# Designing a minibinder for 1-deoxy-D-xylulose-5-phosphate synthase

The target is bacterial 1-deoxy-D-xylulose-5-phosphate synthase.

Target sequence: MPSKSSTQSRIIWIECKGDDGIVGPARIGRVTFSKSGKSLYYRGDRFVTLAGQGFKSNYMRVGTHEHYWISRCRKDGRDALYNTDIVIDDEVQEEYWTEIRKKAENVNISCFQATGKTTR

Starting binder: DEPPYDDDFINGVPIKTITSASVERITPDGDTFYNVYARTSDGDRYVMMMDEDEVRYFLRKLAAQ

Co-folded model of the target and the binder:
């Protein structure tokens, strides 16, 4: 039964997109992708791909019309589309700093601010 | 020229399963981004917005396989 391996879980960047840009802080958390990659699960919610239909968004939370930008966490930390505060979920905080950012001195940082890739 | 990621995935999709891709340069609100349209071997479609570093990394990985 090889399909039950633990390899589908990833530390992921999550931005909720409102009408005027990001809503609330972005989050870094542990996400499980479905086998096809078209669905993902985060903190008990299911998200499905927008399959290219979103405006600067790639997933929708199932049962709602909330759109999200959900993407891989970069080694350099330049994940934000818009200027935002970031909250790191407790269960991934140490792993994010040590394994993705390679900045073990930061392991106690649970939130920070990021400059977005766009000016608007 | 450090790559932005250490893995060979687009979110949950292994790059090795991607059979074709096209790149569209876009300038939303005057900022330059790239929409990458990719298809997997089973016909699935993905669209990702990337900056220039990311699209160069992606295209290098795709060409190497």
């Amino acid at each position: 039964m090889p399909s039950k391996s633990s390899t589908q879980s990833r530390i992921i960047w999550i931005e909720c997109k409102g009408d005027d840009g990001i809503v609330g802080p972005a989050r870094i958390g542990r996400v499980t992708f479905s086998k096809s990659g078209k669905s993902l699960y985060y903190r008990g919610d299911r998200f499905v791909t927008l399959a290219g239909q979103g405006f600067k968004s790639n997933y929708m939370r199932v049962g709602t019309h909330e759109h999200y930008w959900i993407s891989r966490c970069r080694k350099d930390g330049r994940d934000a589309l818009y200027n935002t505060d970031i909250v790191i979920d407790d269960e991934v905080q140490e792993e994010y700093w040590t394994e993705i950012r390679k900045k073990a001195e930061n392991v106690n940082i649970s939130c920070f601010q990021a400059t977005g890739k766009t000016t608007r | 020229d450090e790559p932005p990621y250490d893995d060979d995935f687009i979110n949950g999709v292994p790059i090795k399963t991607i059979t074709s891709a096209s790149v569209e340069r876009i300038t939303p609100d005057g900022d330059t981004f790239y929409n990458v349209y990719a298809r997997t071997s089973d016909g699935d479609r993905y669209v990702m917005m990337m900056d220039e570093d990311e699209v160069r990394y992606f295209l290098r990985k795709l060409a190497a396989q």

All structures and outcomes here come from computation rather than measurement.

## Y5->A and D51->G

Problem: What happens when binder loop residues Y5 and D51 shrink to alanine and glycine?

Solution: The mutant scores far below the starting design, with no reliable pose. Y5 lies against target R72, C73 and R74, and D51 forms a salt bridge with R74. Losing either the ring or the charge could be responsible.

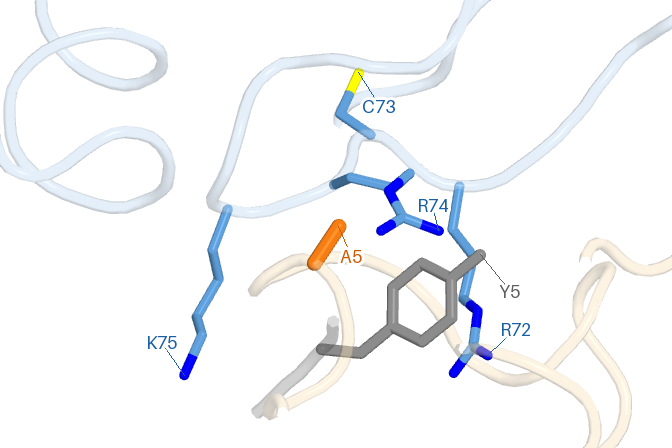
Y5->A, overlaid on the earlier pose near target R72 to K75, with the old side chain gray, the new orange and target residues blue. Each close-up shows one of several predicted models, with close polar atoms joined by dashes; only those that persist from model to model count as bonds in the text.

## G12->L and D53->W

Problem: Is there room for leucine at binder loop position 12 and tryptophan at helix position 53?

Solution: This pair scores below the starting design and cannot be placed confidently. Originally, G12 only grazes target F33, and D53 target R74 and R78. Added bulk or lost glycine flexibility may interfere.

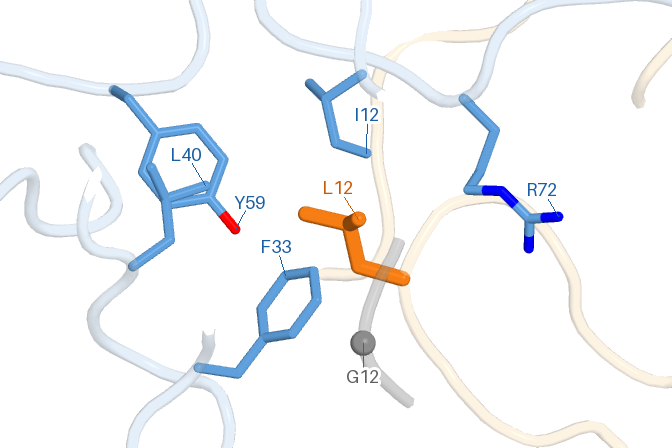
G12->L near target I12, F33, L40, Y59 and R72.

## P3->D and V55->F

Problem: How does the binder fare with aspartate in its opening loop and phenylalanine in its helix?

Solution: It scores above the start and becomes the best design so far, so both substitutions carry forward. Position 3 keeps its backbone hydrogen bond to target K75, and neither V55 nor F55 steadily touches the target. Elsewhere, binder F33 gains target W69 and N35 bonds to target G52, while salt bridges to target K75 and R74 go. The contacts do not show which substitution helps.

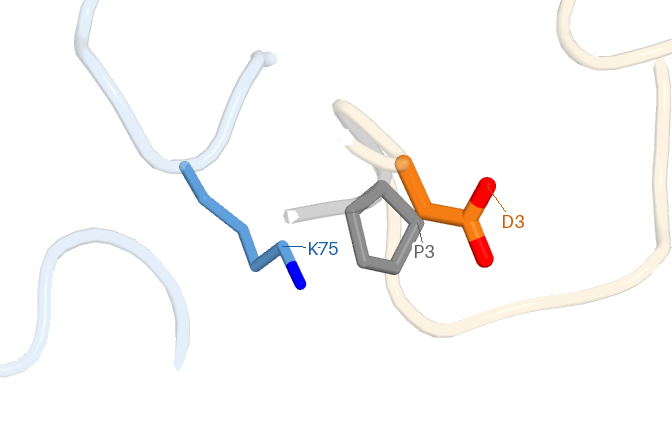
P3->D beside target K75.

## P28->E and M49->A

Problem: What follows from charging a binder loop and trimming its third strand?

Solution: The mutant scores below the best design so far. E28 retains target F55 but loses K56, while A49 retains target W69 but loses G52. Thinner packing at either site may explain the drop.

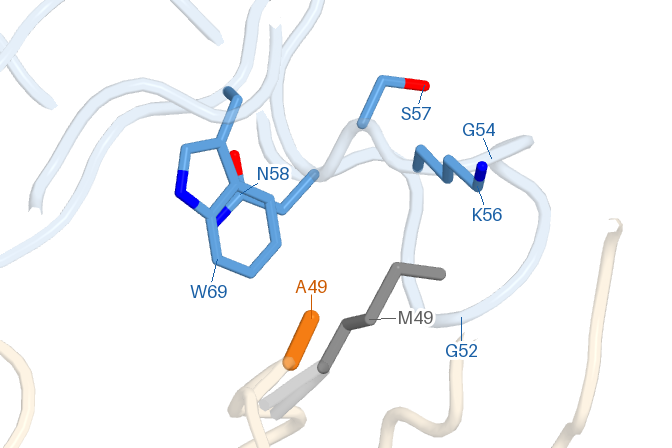
M49->A near target G52, K56 and W69.

## D44->G and D51->E

Problem: What if one binder aspartate is removed and another is lengthened?

Solution: The result is about level, and neither substitution is kept. Strand residue 44 loses its salt bridge to target K4, apparently at little cost. E51, like D51, packs against target W69 and pairs with K117.

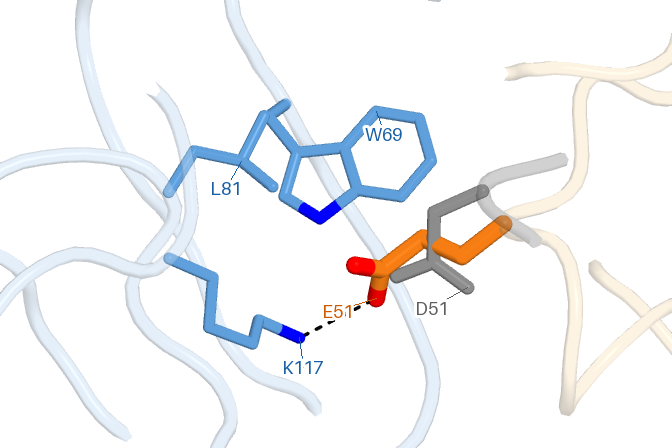
D51->E near target W69, L81 and K117.

## G12->Y and D31->E

Problem: How do larger side chains fare in these binder loops?

Solution: Together they score below the best design so far. Y12 gains packing against target F33, S36 and G37, and hydrogen bonds to the S36 and G37 backbone. D31 nestles among target K56, T118 and T119; E31 still bonds to T119 but loses the K56 salt bridge. New contacts do not guarantee a better design.

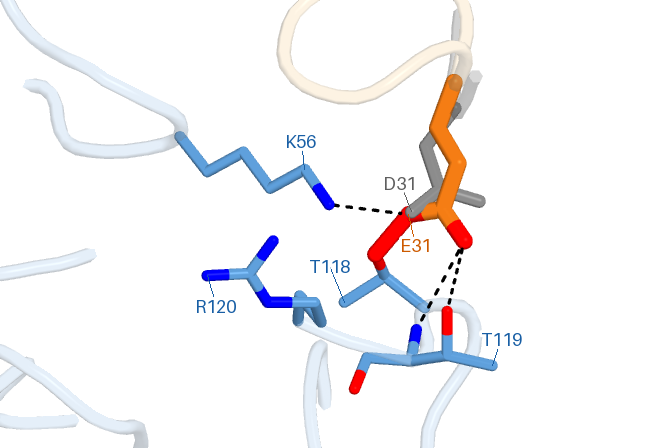
D31->E near target K56, T118, T119 and R120.

## D29->W and D53->W

Problem: Can tryptophans replace aspartates in the binder's loop and helix?

Solution: The mutant scores about the same and is set aside. W29 still packs against target F55 and R120 but loses the R120 salt bridge and the backbone bond to T119. W53 trades a salt bridge with target R74 for packing against K117. Since tryptophan is tolerated at 53 here, suspicion for the earlier loss shifts toward G12->L.

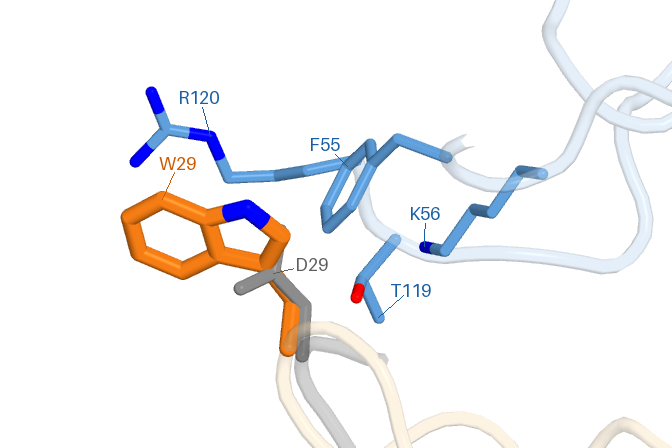
D29->W near target F55, K56, T119 and R120.

## D31->Y

Problem: What does an aromatic ring do at binder position 31?

Solution: It leaves the design roughly level, so aspartate stays. Y31 gives up the bonds to target K56 and T119 and rests against L81, K117 and T118. Binder D29 takes over the K56 salt bridge, which may compensate.

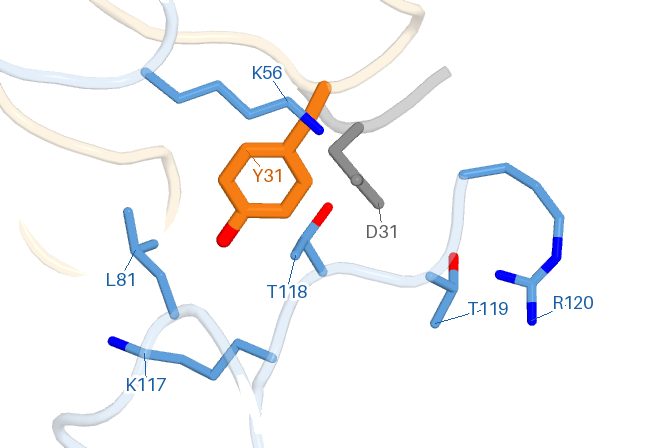
D31->Y near target K56, L81, K117 and T118.

## D31->P

Problem: And proline at the same position?

Solution: Proline scores far below the best design so far. Only packing against target T118 remains, and the binder's opening loop loses contacts with target C73 and K75. Proline offers neither aspartate's polar bonds nor tyrosine's broad surface, and it may distort the loop.

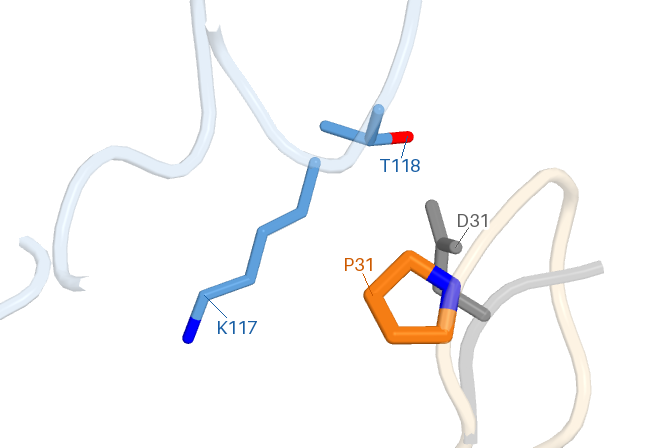
D31->P near target K117 and T118, with the old binder overlaid on the new pose.

## F33->W

Problem: Does a bigger ring suit the binder's second strand?

Solution: Tryptophan scores below phenylalanine. Binder F33 fits among target K56, W69, L81 and T118. W33 loses T118, and nearby D31 exchanges its hydrogen bonds to target T119 for bonding to T118. The larger ring probably displaces its neighbor.

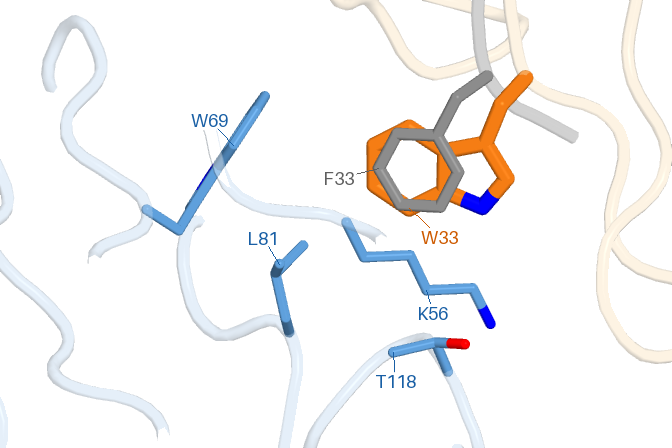
F33->W among target K56, W69, L81 and T118.

## D31->E and V47->T

Problem: How does glutamate at 31 combine with threonine in the binder's third strand?

Solution: The combination scores far below the best design so far. E31 keeps the target K56 salt bridge and the bond to the T119 backbone, and T47 meets target A51 as valine does. Binder F33 loses target T118, and E54 its salt bridge to target R72. These modest shifts do not readily explain so large a fall.

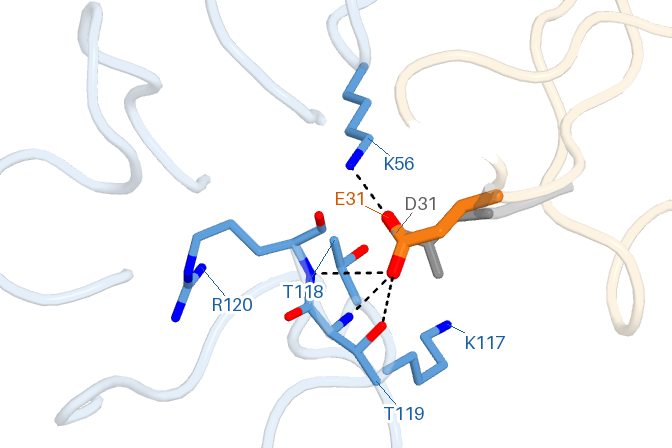
D31->E near target K56, K117, T118 and T119.

## D7->W and D31->L

Problem: What happens when two acidic binder loop residues become hydrophobic?

Solution: The mutant scores far below the best design so far, and its placement is uncertain. D7 can pair with target R72, and D31 with K56, but neither replacement can. Because tyrosine is tolerated at 31, lost charge there is unlikely to be the whole explanation.

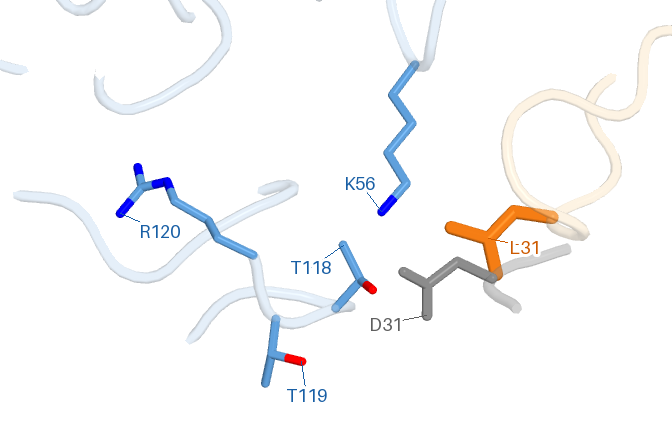
D31->L near target K56, T118, T119 and R120.

## F9->M and F33->I

Problem: Can aliphatic side chains stand in for these binder phenylalanines?

Solution: This mutant scores far below the best design so far, without a dependable pose. F9 lies against target R10 and bonds through its backbone to R72, while F33 occupies the site beside target W69. Flat rings may suit both surfaces, but their contributions cannot be separated.

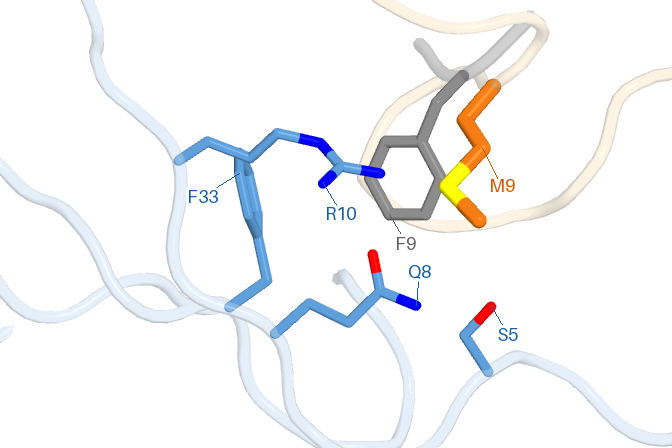
F9->M near target Q8, R10 and F33, overlaid on the earlier pose.

## M50->F

Problem: What does phenylalanine do in the binder's third strand?

Solution: It scores below methionine. Both merely brush target W69, yet binder D6, N35 and E54 lose contacts with target K75, G52 and R72, respectively. The effect seems indirect, perhaps through the binder's own packing.

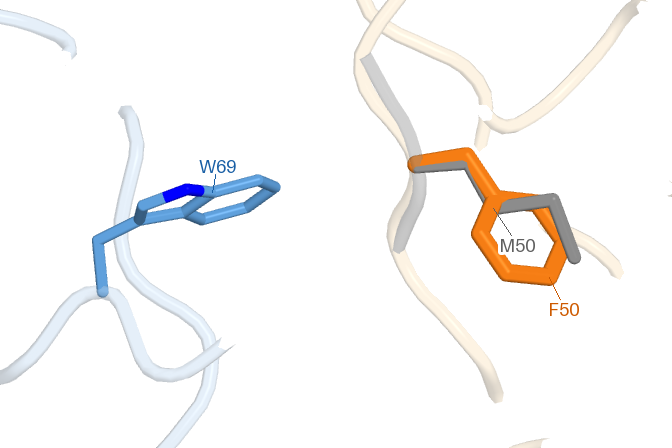
M50->F beside target W69.

## N11->L

Problem: What if binder loop residue 11 becomes hydrophobic at similar size?

Solution: Leucine scores above asparagine and joins the best design so far. Where N11 only skims the surface, L11 packs against target I12, F33, Y59, I70 and S71, and its backbone bonds to R10. This largely nonpolar patch probably prefers a hydrocarbon to an amide.

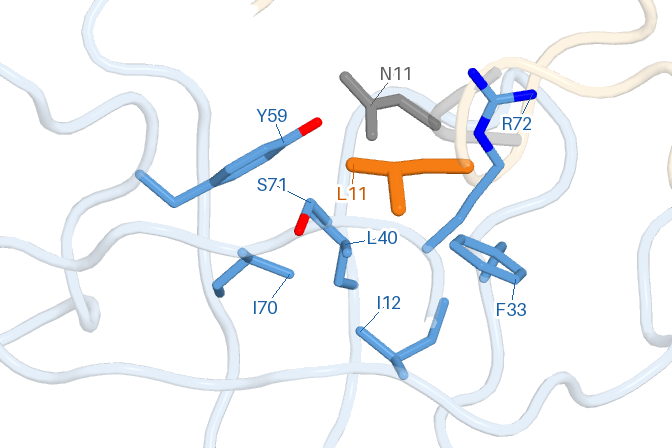
N11->L among target I12, F33, Y59, I70 and S71.

## F33->Q and M50->L

Problem: How do glutamine and leucine fare in the binder's strands?

Solution: The pair scores far below the best design so far. Neither residue holds a steady target contact, and binder L11 loses target I12. Leaving the site between target W69 and L81 unfilled is a plausible cause, though L50 may contribute.

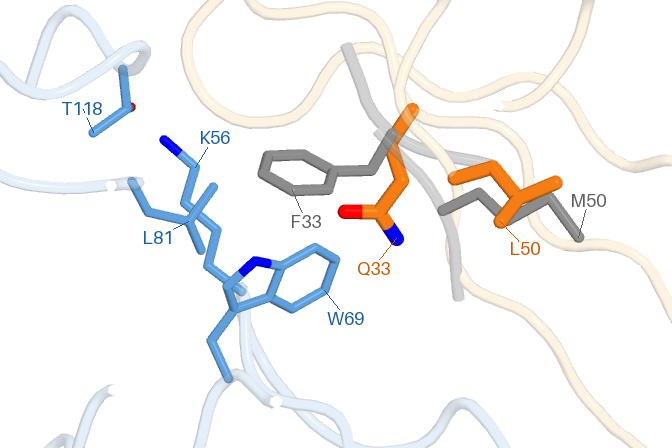
F33->Q and M50->L near target K56, W69, L81 and T118.

## D6->S and F33->G

Problem: What follows from shrinking binder loop residue 6 and stripping the side chain from 33?

Solution: The mutant scores far below the best design so far, and no convincing pose emerges. Serine cannot form D6's salt bridge to target K75, and glycine leaves nothing to pack against target W69 and L81.

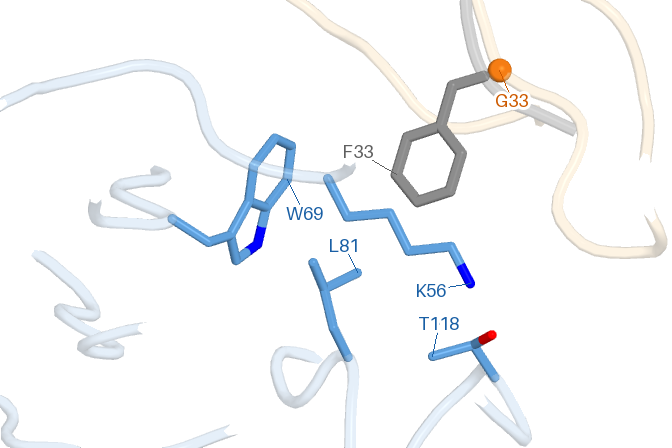
F33->G near target K56, W69, L81 and T118.

## F9->Y and I10->Y

Problem: How do adjacent tyrosines fare in the binder's opening loop?

Solution: They score above the best design so far, and both carry forward. Y9 preserves the contacts with target R10 and R72. Whereas I10 hardly reaches R72, Y10 hydrogen-bonds to target N58. Binder D7 also switches its salt bridge from R72 to R10. The new hydrogen bond may help, but neither tyrosine is tested alone.

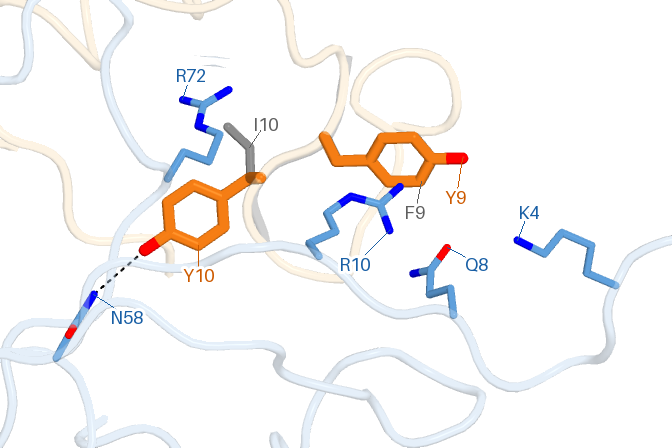
F9->Y and I10->Y near target R10, N58 and R72.

## D6->S and D31->E

Problem: What happens when these two binder loop substitutions are combined?

Solution: The mutant scores about level and is not kept. S6 loses the target K75 salt bridge, while E31 retains the K56 bridge and bonds to T118 instead of T119. This suggests that the earlier losses involving these substitutions owe more to their partners.

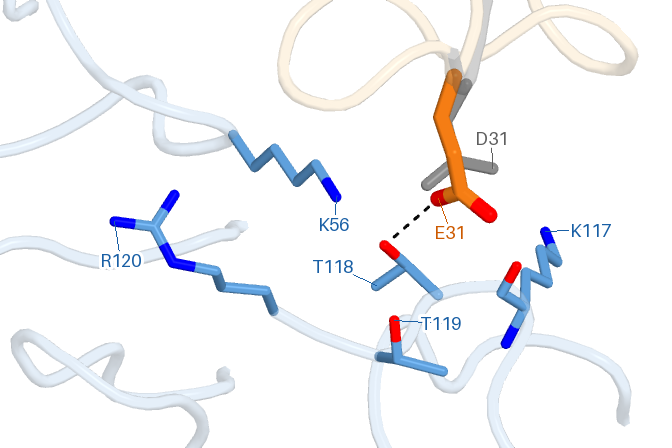
D31->E near target K56, K117, T118 and T119.

## What this target wants

The best design overall carries P3->D, F9->Y, I10->Y, N11->L and V55->F. It scores far above the start, with a confidently predicted interface.

Final binder: DEDPYDDDYYLGVPIKTITSASVERITPDGDTFYNVYARTSDGDRYVMMMDEDEFRYFLRKLAAQ

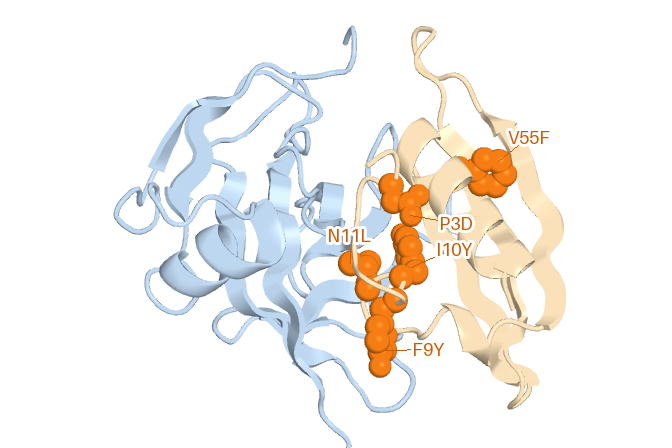
The final complex, with the target pale blue, the binder pale orange and side chains that differ from the start as orange spheres.

The predictions favor two hydrophobic anchors on the binder: leucine at 11, against target I12, F33, Y59 and I70, and phenylalanine at 33, between target K56, W69, L81 and T118. Binder Y5, Y9 and M49 add packing, Y10 hydrogen-bonds to target N58, and the opening loop's backbone holds target K75.

Acidic binder residues complement the target's lysines and arginines, although several appear individually replaceable. Position 31 accepts aspartate, tyrosine or, in some company, glutamate.

The predictions disfavor proline at 31, tryptophan at 33 and phenylalanine at 50. With less certainty, since these changes come in pairs, they also argue against removing the ring at 5 or 33, enlarging G12, trimming M49 or making V47 polar.